# Reading a Minibinder Against Protein S100-A7-like 2

Our target today is Protein S100-A7-like 2, and our binder is a three-helix minibinder of 93 residues.

Target sequence: MNIPLGEKVMLDIVAMFRQYSGDDGRMDMPGLVNLMKENFPNFLSGCEKSDMDYLSNALEKKDDNKDKKVNYSEFLSLLGDITIDHHKIMHGVAPCSGGSQ

Starting binder sequence: LSEFVDAFFSGDPKIAKKVFKVANELFEDYQDDLENMESLSLDEFENFVESAVEDAFELLKEELPEYSEEKLKKAAKAIVDTFMAYAMLKSQQ

Computed backbone of the complex, before any changes:
């Protein structure tokens, strides 16, 4: 394939977003959860309740319309925040919140 | 049409081409850093993100000077966020 790498990266991420978003071009909480479980399992602790609470809070921070959905630009910002949080966790990973106590 | 260009700009194919040009140049510049991102210290990671966003902003301003700095900064952050997400996706596979 002769597509330049930067363009390919951007197209691949858009395709991923479309796969988990609705016909309105927005992604709801179930879509985000599926996306993270299938494509970014290492970003999750593996404990469903903690992961659901984390993703719900992260989505809420980007949901300016308060409709529990994110458009593409909000989704990218959300992934950026999650990536930064994951980098911090890599230096001291805790399991589930109930298990880490 | 690119969803990225629609989200931050007019969605005009000419604008999309310029955004992809910036993305291609930026990825070449930061590919090694992206591949080694997980091995960076927290301070090194923060410096990498800050530098990448600033470089993306300057490249976008050169290609799209008609847009406001606020819009260009948001787009610059989005490009870097996209690259980081892609790097993390590849590292898990």
């Amino acid at each position: 394939m002769n597509i330049p790498l930067g363009e390919k990266v951007m197209l691949d991420i858009v395709a991923m977003f479309r796969q988990y978003s609705g016909d309105d071009g927005r992604m709801d909480m179930p879509g985000l959860v599926n996306l993270m479980k299938e494509n970014f399992p290492n970003f999750l602790s593996g404990c469903e309740k903690s992961d659901m609470d984390y993703l719900s809070n992260a989505l809420e921070k980007k949901d300016d319309n308060k409709d529990k959905k994110v458009n593409y630009s909000e989704f990218l910002s959300l992934l950026g925040d999650i990536t930064i949080d994951h980098h911090k966790i890599m230096h001291g990973v805790a399991p589930c919140s109930g298990g880490s106590q | 049409l690119s969803e990225f260009v629609d989200a931050f700009f007019s969605g005009d194919p000419k604008i999309a081409k310029k955004v992809f040009k910036v993305a291609n140049e930026l990825f070449e510049d930061y590919q090694d850093d992206l591949e080694n991102m997980e091995s960076l210290s927290l301070d090194e990671f923060e410096n990498f993100v800050e530098s990448a966003v600033e470089d993306a902003f300057e490249l976008l301003k050169e290609e799209l000077p008609e847009y406001s700095e606020e819009k260009l900064k948001k787009a610059a952050k989005a490009i870097v966020d996209t690259f980081m997400a892609y790097a993390m996706l590849k590292s898990q596979q």

Everything I say about structure or binding is a computer estimate drawn from predicted interfaces; nobody has measured any of it.

## 1. Ala7Thr, Met37Asn, Thr82Ser

The starting binder is our first working design, and each mutant is compared with the working design of its moment. This one carries three edits. In the binder's first loop, Ala7 only grazes the target's Ser73. Met37, late in helix 1, lightly touches the target's Thr83 and His87. Thr82, in helix 3, packs against the target's Met10 and Ile13.

The triple edit seems, by prediction, to leave affinity intact, so the working design stays. Thr7 now packs on Ser73, Asn37 offers its backbone to His87 in a hydrogen bond, and Ser82 keeps Ile13 but drops Met10. Serine is a little smaller than threonine, which may explain that lost contact.

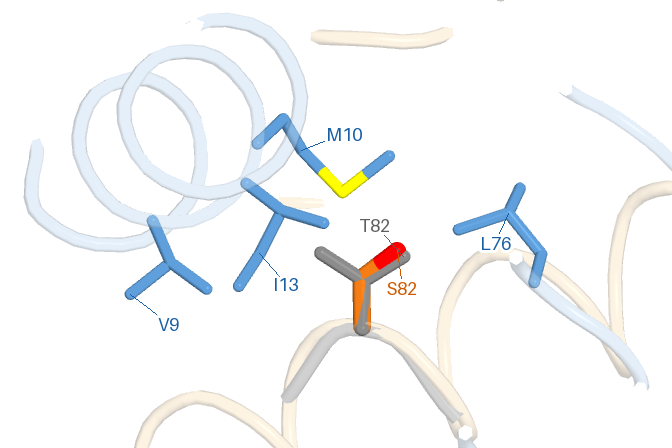
Close-up of Thr82Ser, with the old side chain in gray, the new one in orange and the target's Val9, Met10, Ile13 and Leu76 in blue. Dashes in these pictures mark polar contacts in a single prediction; the text counts only contacts that most of the models share.

## 2. Glu3Tyr, Phe4Arg, Asn24Tyr

Glu3, in the loop, forms a salt bridge with the target's Arg18 and packs on Tyr72. Its neighbor Phe4 sits against Met10, Tyr72 and Leu76. In helix 1, Asn24 packs on the target's Pro4 and Gly6, and its side chain hydrogen-bonds to the backbone of Gly6 and Glu7.

Predicted binding verdict, these three edits in the binder: far worse. The working design stays. The model finds no trustworthy placement for the mutant, so its new contacts can't be read. Swapping a compact amide for a bulky ring at 24 may cost those hydrogen bonds, but three edits came together and none can be blamed alone.

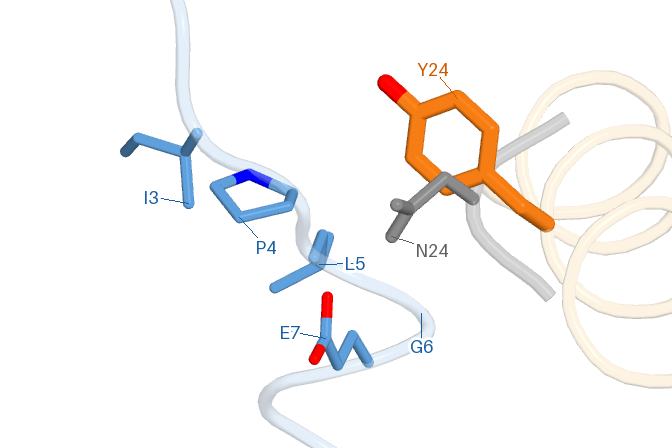
Close-up of Asn24Tyr, with the target's Ile3, Pro4, Leu5, Gly6 and Glu7.

## 3. Phe8Val, Glu38Asn

Phe8, in the loop, rests on the target's Ser73. Glu38, at the end of helix 1, packs on Met90.

The Phe8Val, Glu38Asn variant is predicted to be no different from the running best in binding, and it is not carried forward. Val8 holds no steady contact, and Asn38 only brushes His87. Elsewhere, Gln92 picks up the target's Phe43. The two lost contacts probably contribute little, or the gain at Phe43 offsets them.

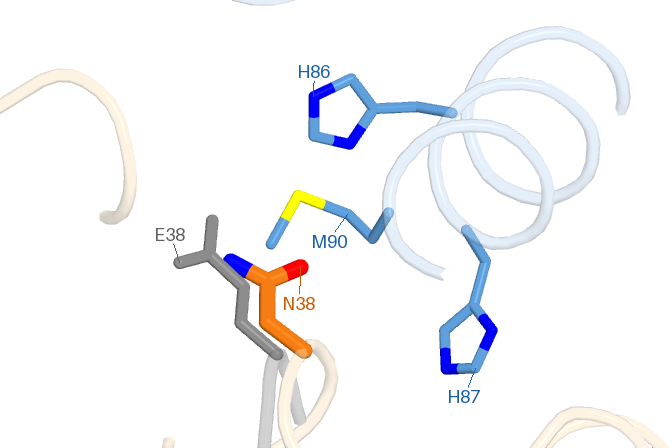
Close-up of Glu38Asn, with the target's His86, His87 and Met90.

## 4. Phe45Thr, Thr82Leu

Phe45, in helix 2, packs on the target's Ile84 and His87. Thr82 we have met: it sits on Met10 and Ile13.

If Phe45Thr and Thr82Leu are engineered into this binder, the target is expected to find it a looser partner. The working design stays. Leu82 actually reaches more of the target: Val9, Met10, Ile13 and Leu76. But Thr45 barely touches His87, Tyr86 lets go of Ile13, and the Gln92 side chain loses its hydrogen bond to the backbone of Asn42. Perhaps the extra greasy surface at 82 doesn't repay those losses; the pair can't be separated.

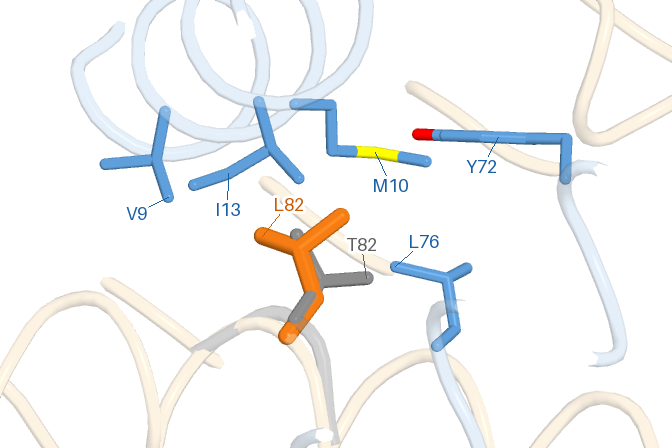
Close-up of Thr82Leu, with the target's Val9, Met10, Ile13, Tyr72 and Leu76.

## 5. Phe20Tyr, Phe27Pro, Ala78Leu

Two phenylalanines on helix 1 change here. Phe20 packs on the target's Glu7, Met10 and Leu11; Phe27 covers Leu5, Gly6 and Val9. On helix 3, Ala78 just grazes Leu76.

The predicted effect of these edits on binding is neutral, and the working design stays. Tyr20 keeps Glu7 and Met10 but not Leu11, while Pro27 touches nothing steadily and Asn24 loses Gly6. Against that, Leu78 packs on Leu76, Leu42 gains His91, Ile79 gains Met10 and Tyr86 gains Asp12. The new hydrophobic contact at 78 may help balance the loss at 27.

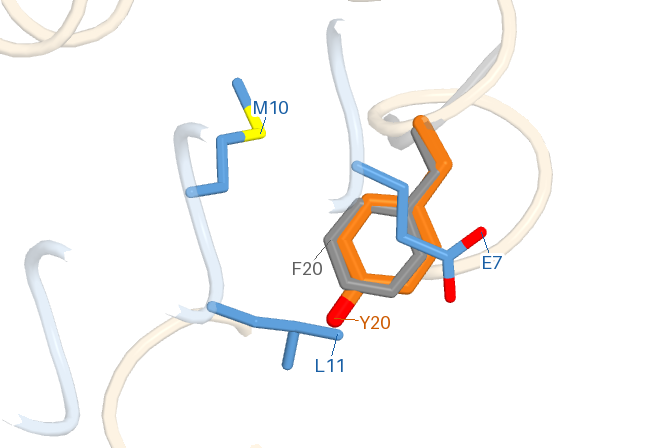
Close-up of Phe20Tyr, with the target's Glu7, Met10 and Leu11.

## 6. Met37Leu, Ala85Tyr, Tyr86Val

Met37 still grazes Thr83 and His87. On helix 3, Ala85 packs on the target's Leu79, and Tyr86 on Val9 and Ile13.

Together, these edits seem to diminish the predicted affinity, so the working design stays. Leu37 only brushes His87. Tyr85 spreads over Val9, Asp12, Ile13, Met16, Phe40 and Leu79, while Val86 keeps only Val9. Nearby, Leu89 loses Asn39, and Gln92 again loses its hydrogen bond to the backbone of Asn42. Tyrosine is much larger than alanine, so it may be crowding its neighbors, though the edits can't be told apart.

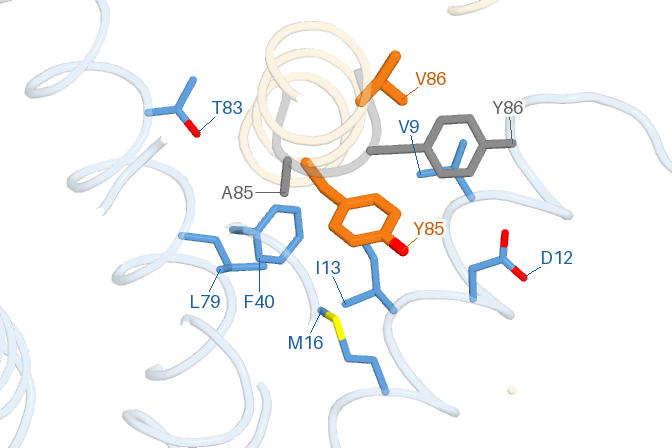
Close-up of Ala85Tyr and Tyr86Val, with the target's Val9, Asp12, Ile13, Met16, Phe40, Leu79 and Thr83.

## 7. Phe27Met, Ala78Asp

We return to two familiar positions. Phe27 covers the target's Leu5, Gly6 and Val9, and Ala78 grazes Leu76.

Predicted binding verdict, Phe27Met and Ala78Asp in the binder: improved. Both edits are carried forward into a new working design. Met27 packs on the same three residues as the phenylalanine did. Asp78 now hydrogen-bonds to Ser73 and packs on Ser73 and Leu76, and Thr82 also reaches Val9. A polar partner for a polar serine is a plausible source of the gain, but the edits arrive as a pair.

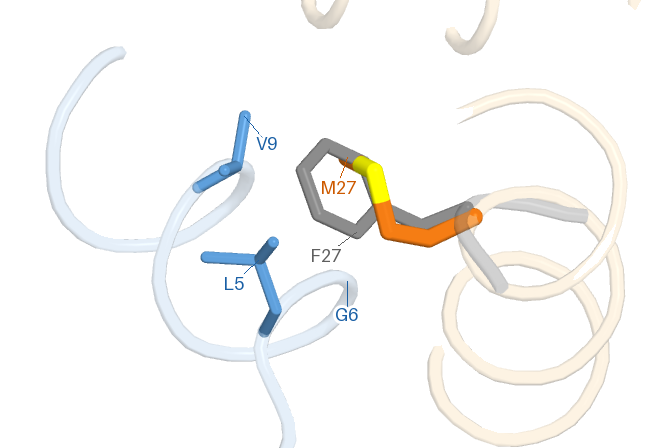
Close-up of Phe27Met, with the target's Leu5, Gly6 and Val9.

## 8. Ser2Pro, Phe4Lys, Glu62Lys

In the new working design, Phe4 packs on the target's Met10 and Val14. Ser2, near the start of the chain, and Glu62, at the far end of helix 2, have no steady contact with the target.

The Ser2Pro, Phe4Lys, Glu62Lys variant of this binder is predicted to be a stronger binder than the running best. All three edits are carried forward. Yet Pro2, Lys4 and Lys62 all lack steady contact, and Phe4's packing is gone. The contacts don't explain this gain, and I won't guess which edit brings it.

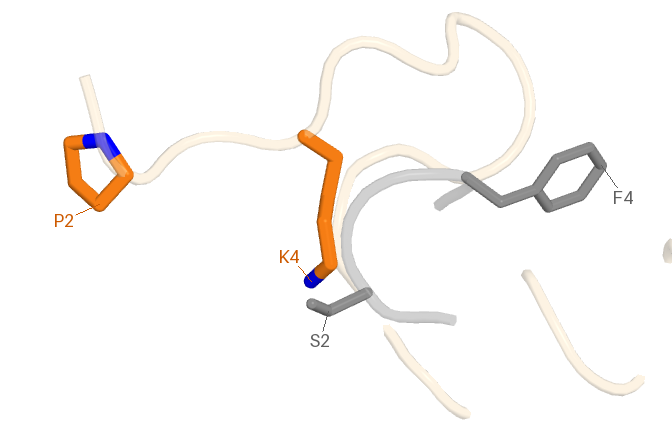
Close-up of Phe4Lys and Ser2Pro, with the old binder laid onto the new pose and no target residue close enough to be drawn.

## 9. Phe20Ile, Ala23Arg, Asn24Ala

Three helix 1 positions change at once. Phe20 packs on Glu7, Met10 and Leu11, and Ala23 on Gly6 and Met10. Asn24 packs on Pro4 and Gly6, with its side chain bonded to the backbone of Gly6 and Glu7.

If these edits are engineered into this binder, the target is predicted to find it a far looser partner. The working design stays. Arg23 keeps its packing and adds a salt bridge with the target's Glu7. But Ile20 holds only Glu7, and Ala24 only Pro4. Alanine's side chain can't hydrogen-bond, so the new salt bridge may not cover that loss, though the smaller residue at 20 could matter too.

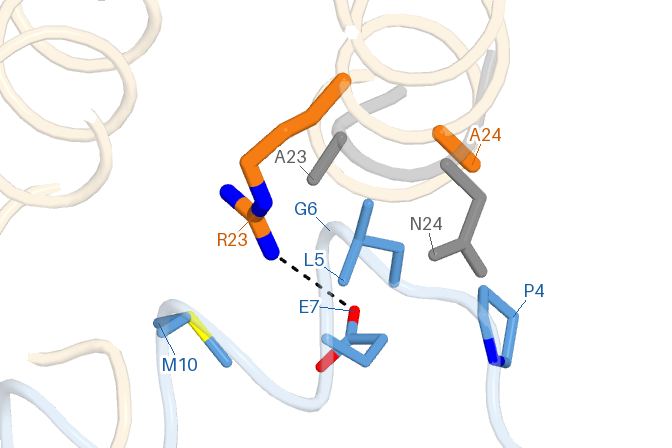
Close-up of Ala23Arg and Asn24Ala, with the target's Pro4, Leu5, Gly6, Glu7 and Met10.

## 10. Asn24Trp, Gln92His

Asn24 has the same contacts as before. At the end of helix 3, Gln92 packs on the target's Phe40 and Asn42, and its side chain hydrogen-bonds to the backbone of Asn42.

The predicted effect of this pair on binding is strongly detrimental, and the working design stays. Trp24 packs only on Pro4, with no hydrogen bonds. His92 still packs on and hydrogen-bonds to Asn42, but loses Phe40 and the bond to the backbone. Tryptophan's bulk apparently can't stand in for the small amide at 24, though His92 may share the blame.

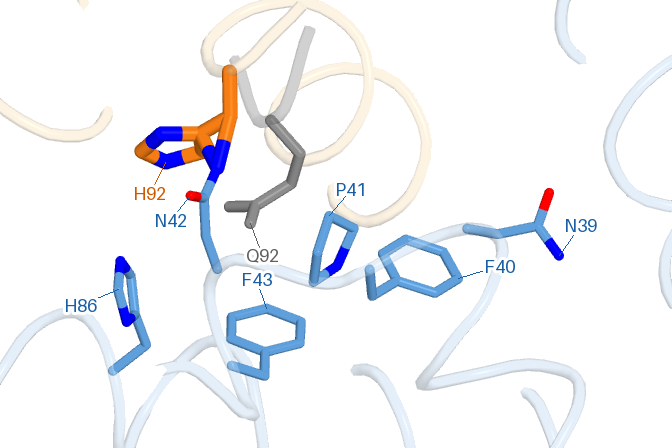
Close-up of Gln92His, with the target's Asn39, Phe40, Pro41, Asn42, Phe43 and His86.

## 11. Phe8Tyr, Leu42Phe

In the working design, Phe8 packs on the target's Met10. Leu42, at the start of helix 2, packs on His87, Lys88 and His91.

This pair seems to leave the predicted affinity intact, and the working design stays. Tyr8 barely meets Leu76. Phe42 gives up His91 but gains Ile84, keeping His87 and Lys88. Leucine and phenylalanine are both hydrophobic, so it is reasonable that either can serve at 42.

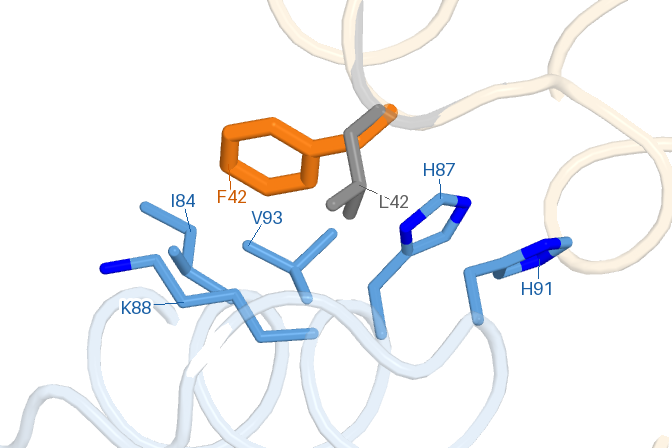
Close-up of Leu42Phe, with the target's Ile84, His87, Lys88, His91 and Val93.

## 12. Met37Thr, Phe45Leu

Met37 grazes Thr83 and His87, and Phe45 packs on Ile84 and His87.

Predicted binding verdict, Met37Thr and Phe45Leu in the binder: steady. Neither is carried forward. Thr37 and Leu45 both lack steady contact, and the Leu40 backbone loses its hydrogen bond to His91. Meanwhile, Thr82 gains a hydrogen bond to the target's Tyr72, and Phe9 packs on Val14. These gains may offset the losses.

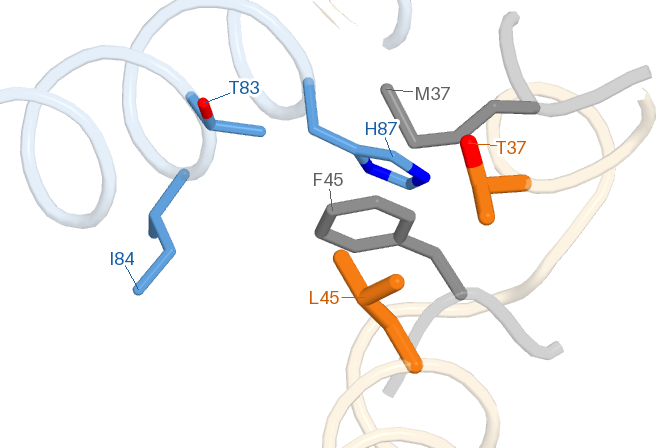
Close-up of Phe45Leu and Met37Thr, with the target's Thr83, Ile84 and His87.

## 13. Val5Ile, Phe45Ile

Val5, in the loop, packs on the target's Phe17 and Arg18. Phe45 is on Ile84 and His87.

The Val5Ile, Phe45Ile variant is predicted to be no different from the running best in binding, so the working design stays. Ile5 shifts to Val14, and Ile45 keeps His87 but not Ile84. Valine and isoleucine are close relatives, which probably makes the first swap a mild one.

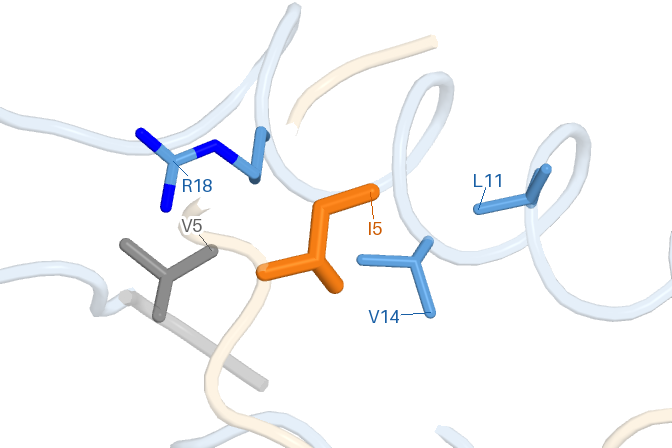
Close-up of Val5Ile, with the old binder laid onto the new pose and the target's Leu11, Val14 and Arg18.

## 14. Gly11Asn, Val49Ile

Gly11, in the loop, and Val49, in helix 2, have no steady contact with the target.

If Gly11Asn and Val49Ile are engineered into this binder, the target is predicted to find it a tighter partner. Both are carried forward. Asn11 still touches nothing, while Ile49 now packs on the target's Ile84; Phe8 lets go of Met10. Isoleucine is slightly larger than valine, which may be what lets it reach another greasy side chain. Asn11's share is unknown.

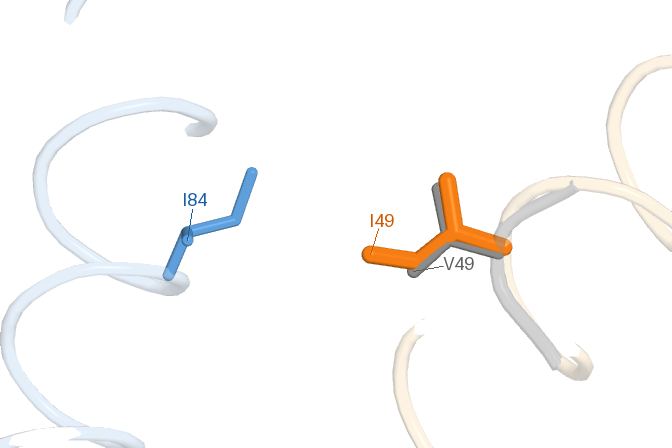
Close-up of Val49Ile, with the target's Ile84.

## 15. Asn24His, Asp81Met

Asn24 again holds Pro4, Gly6 and the backbone of Gly6 and Glu7. Asp81, on helix 3, packs on the target's Leu76.

The predicted effect of this pair on binding is detrimental, and the working design stays. Met81 still packs on Leu76, but His24 keeps only Pro4. The Leu40 backbone also loses its bond to His87. Histidine is polar, yet it doesn't recover the asparagine's hydrogen bonds here, which is the likeliest cost.

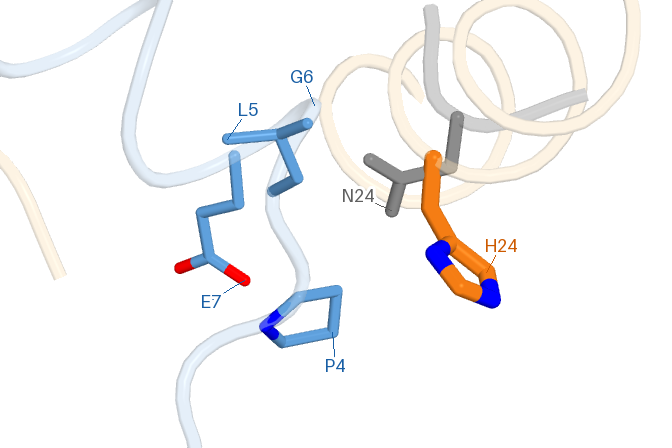
Close-up of Asn24His, with the target's Pro4, Leu5, Gly6 and Glu7.

## 16. Phe8Gln, Met37Tyr

By now Phe8 has no steady contact, and Met37 hydrogen-bonds through its backbone to His87.

This pair seems to leave the predicted affinity intact, and the working design stays. Gln8 just grazes Ser73. Tyr37 keeps the backbone bond and packs on Thr83 and His87, but Tyr86 loses Ile13 and Gln92 loses Pro41. The larger side chain's gains may simply be offset elsewhere.

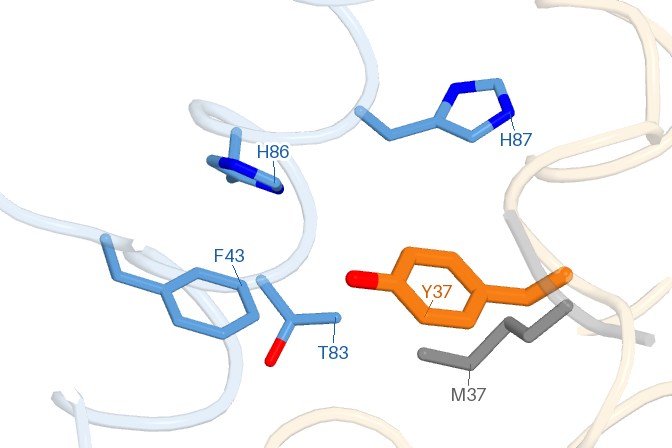
Close-up of Met37Tyr, with the target's Phe43, Thr83, His86 and His87.

## 17. Glu3Val, Ala23Phe

Glu3 no longer has a steady contact in the working design. Ala23 packs on Gly6 and Met10.

Predicted binding verdict, Glu3Val and Ala23Phe in the binder: worsened. The working design stays. Val3 packs on the target's Arg18, and Phe23 touches the same two residues as the alanine. Around them, Phe20 loses Leu11, Ile79 loses Met10 and Thr82 loses Val9. A large ring in alanine's place may be pushing neighbors away, but Val3 can't be cleared.

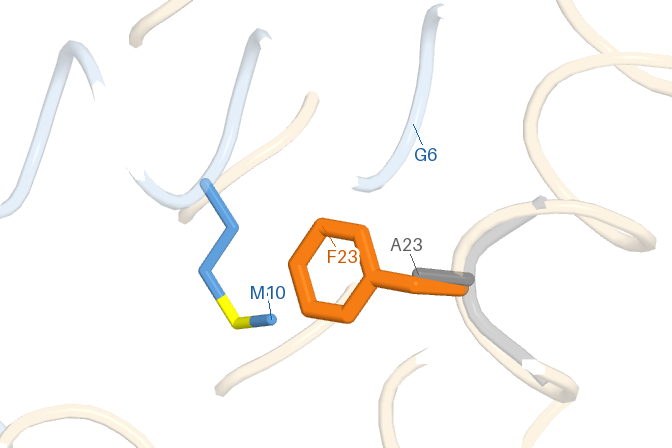
Close-up of Ala23Phe, with the target's Gly6 and Met10.

## 18. Phe8Ile, Asp78Glu

Phe8 touches nothing steadily. Asp78 hydrogen-bonds to Ser73 and packs on Leu76.

The Phe8Ile, Asp78Glu variant is predicted to be no different from the running best in binding, so neither edit is kept. Ile8 packs on Met10. Glu78 keeps the bond to Ser73 and packs on both Ser73 and Leu76. Aspartate and glutamate carry the same acidic group, which fits their similar behavior.

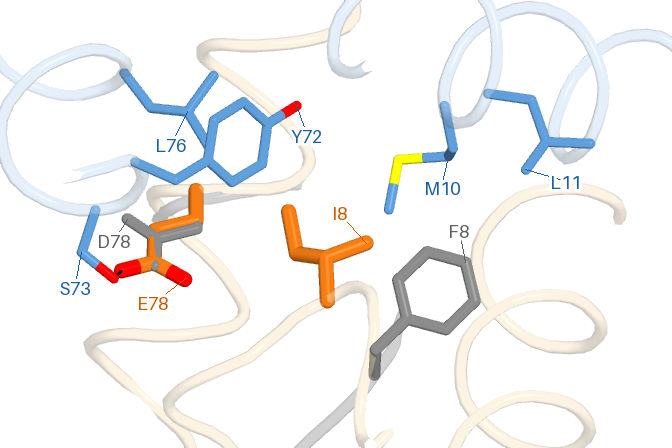
Close-up of Asp78Glu and Phe8Ile, with the target's Met10, Leu11, Tyr72, Ser73 and Leu76.

## 19. Ala7Val, Ser41Glu, Lys74Arg

Ala7 has no steady contact. Ser41, between helices 1 and 2, grazes His87 and His91. Lys74, on helix 3, hydrogen-bonds to Ser73.

If these three edits are engineered into this binder, the target is predicted to find it a looser partner. The working design stays. Phe8 gains Met10, Val14 and Tyr72, but Arg74 loses Ser73, Glu41 only brushes His87, and the Leu40 backbone loses His91. Arginine keeps lysine's charge but not its contact, so the lost hydrogen bond may matter; the trio can't be untangled.

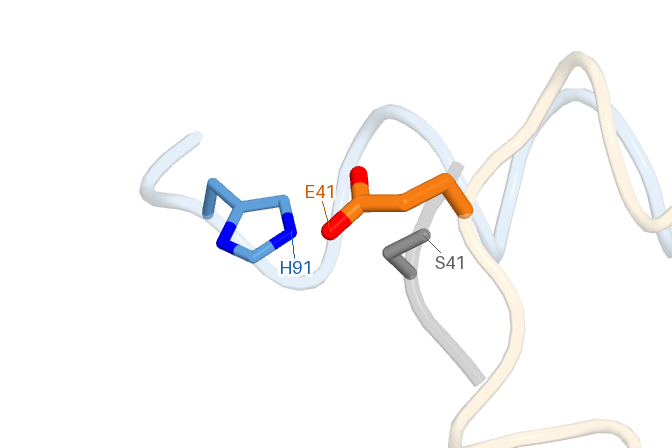
Close-up of Ser41Glu, with the target's His91.

## What this target wants

The best design overall is the one carried out of mutant 14. It differs from the start by Ser2Pro, Phe4Lys, Gly11Asn, Phe27Met, Val49Ile, Glu62Lys and Ala78Asp, and is predicted to bind far better than the start.

Final binder sequence: LPEKVDAFFSNDPKIAKKVFKVANELMEDYQDDLENMESLSLDEFENFIESAVEDAFELLKKELPEYSEEKLKKAAKDIVDTFMAYAMLKSQQ

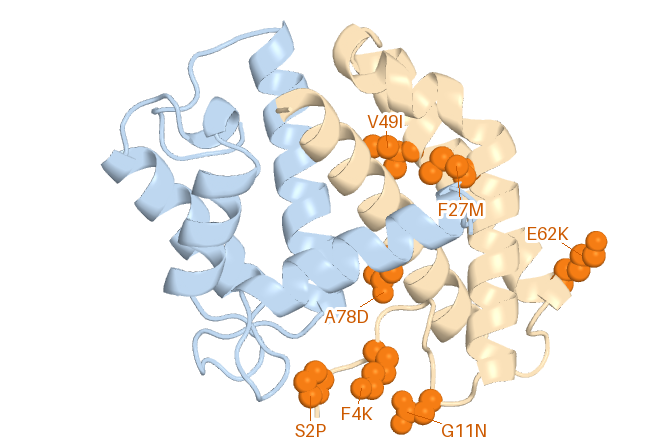
The whole final complex, with the target in pale blue, the binder in pale orange and the side chains that differ from the start as orange spheres.

What do the predictions favor? First, keep Asn24. Tyrosine, alanine, tryptophan and histidine all come out worse there, always with other edits alongside, and none shows the asparagine's hydrogen bonds to the backbone of the target's Gly6 and Glu7. Around it, helix 1 wants a hydrophobic face: Phe20 on Met10 and Leu11, a small Ala23, and Met27 on Leu5, Gly6 and Val9. Tyrosine at 20 is tolerated; larger residues at 23 appear only in weaker mutants, though never alone.

On helix 3, an acidic residue at 78 suits the target's Ser73, and Lys74 bonds there too. Threonine or serine serves at 82, while leucine appears only in a weaker pair. Keep Tyr86 on Val9 and Ile13, avoid bulk at 85, and keep Gln92 by Asn42; the evidence for all three comes from combined edits.

Helix 2 meets Ile84, His87 and His91 with hydrophobic side chains. Position 42 accepts leucine or phenylalanine, 45 accepts phenylalanine, leucine or isoleucine, and isoleucine at 49 adds a contact with Ile84.

Positions 8 and 37 are forgiving, so they are poor places to look for large gains. And the lysines at 4 and 62 are a reminder that a predicted improvement can come without any visible contact to explain it.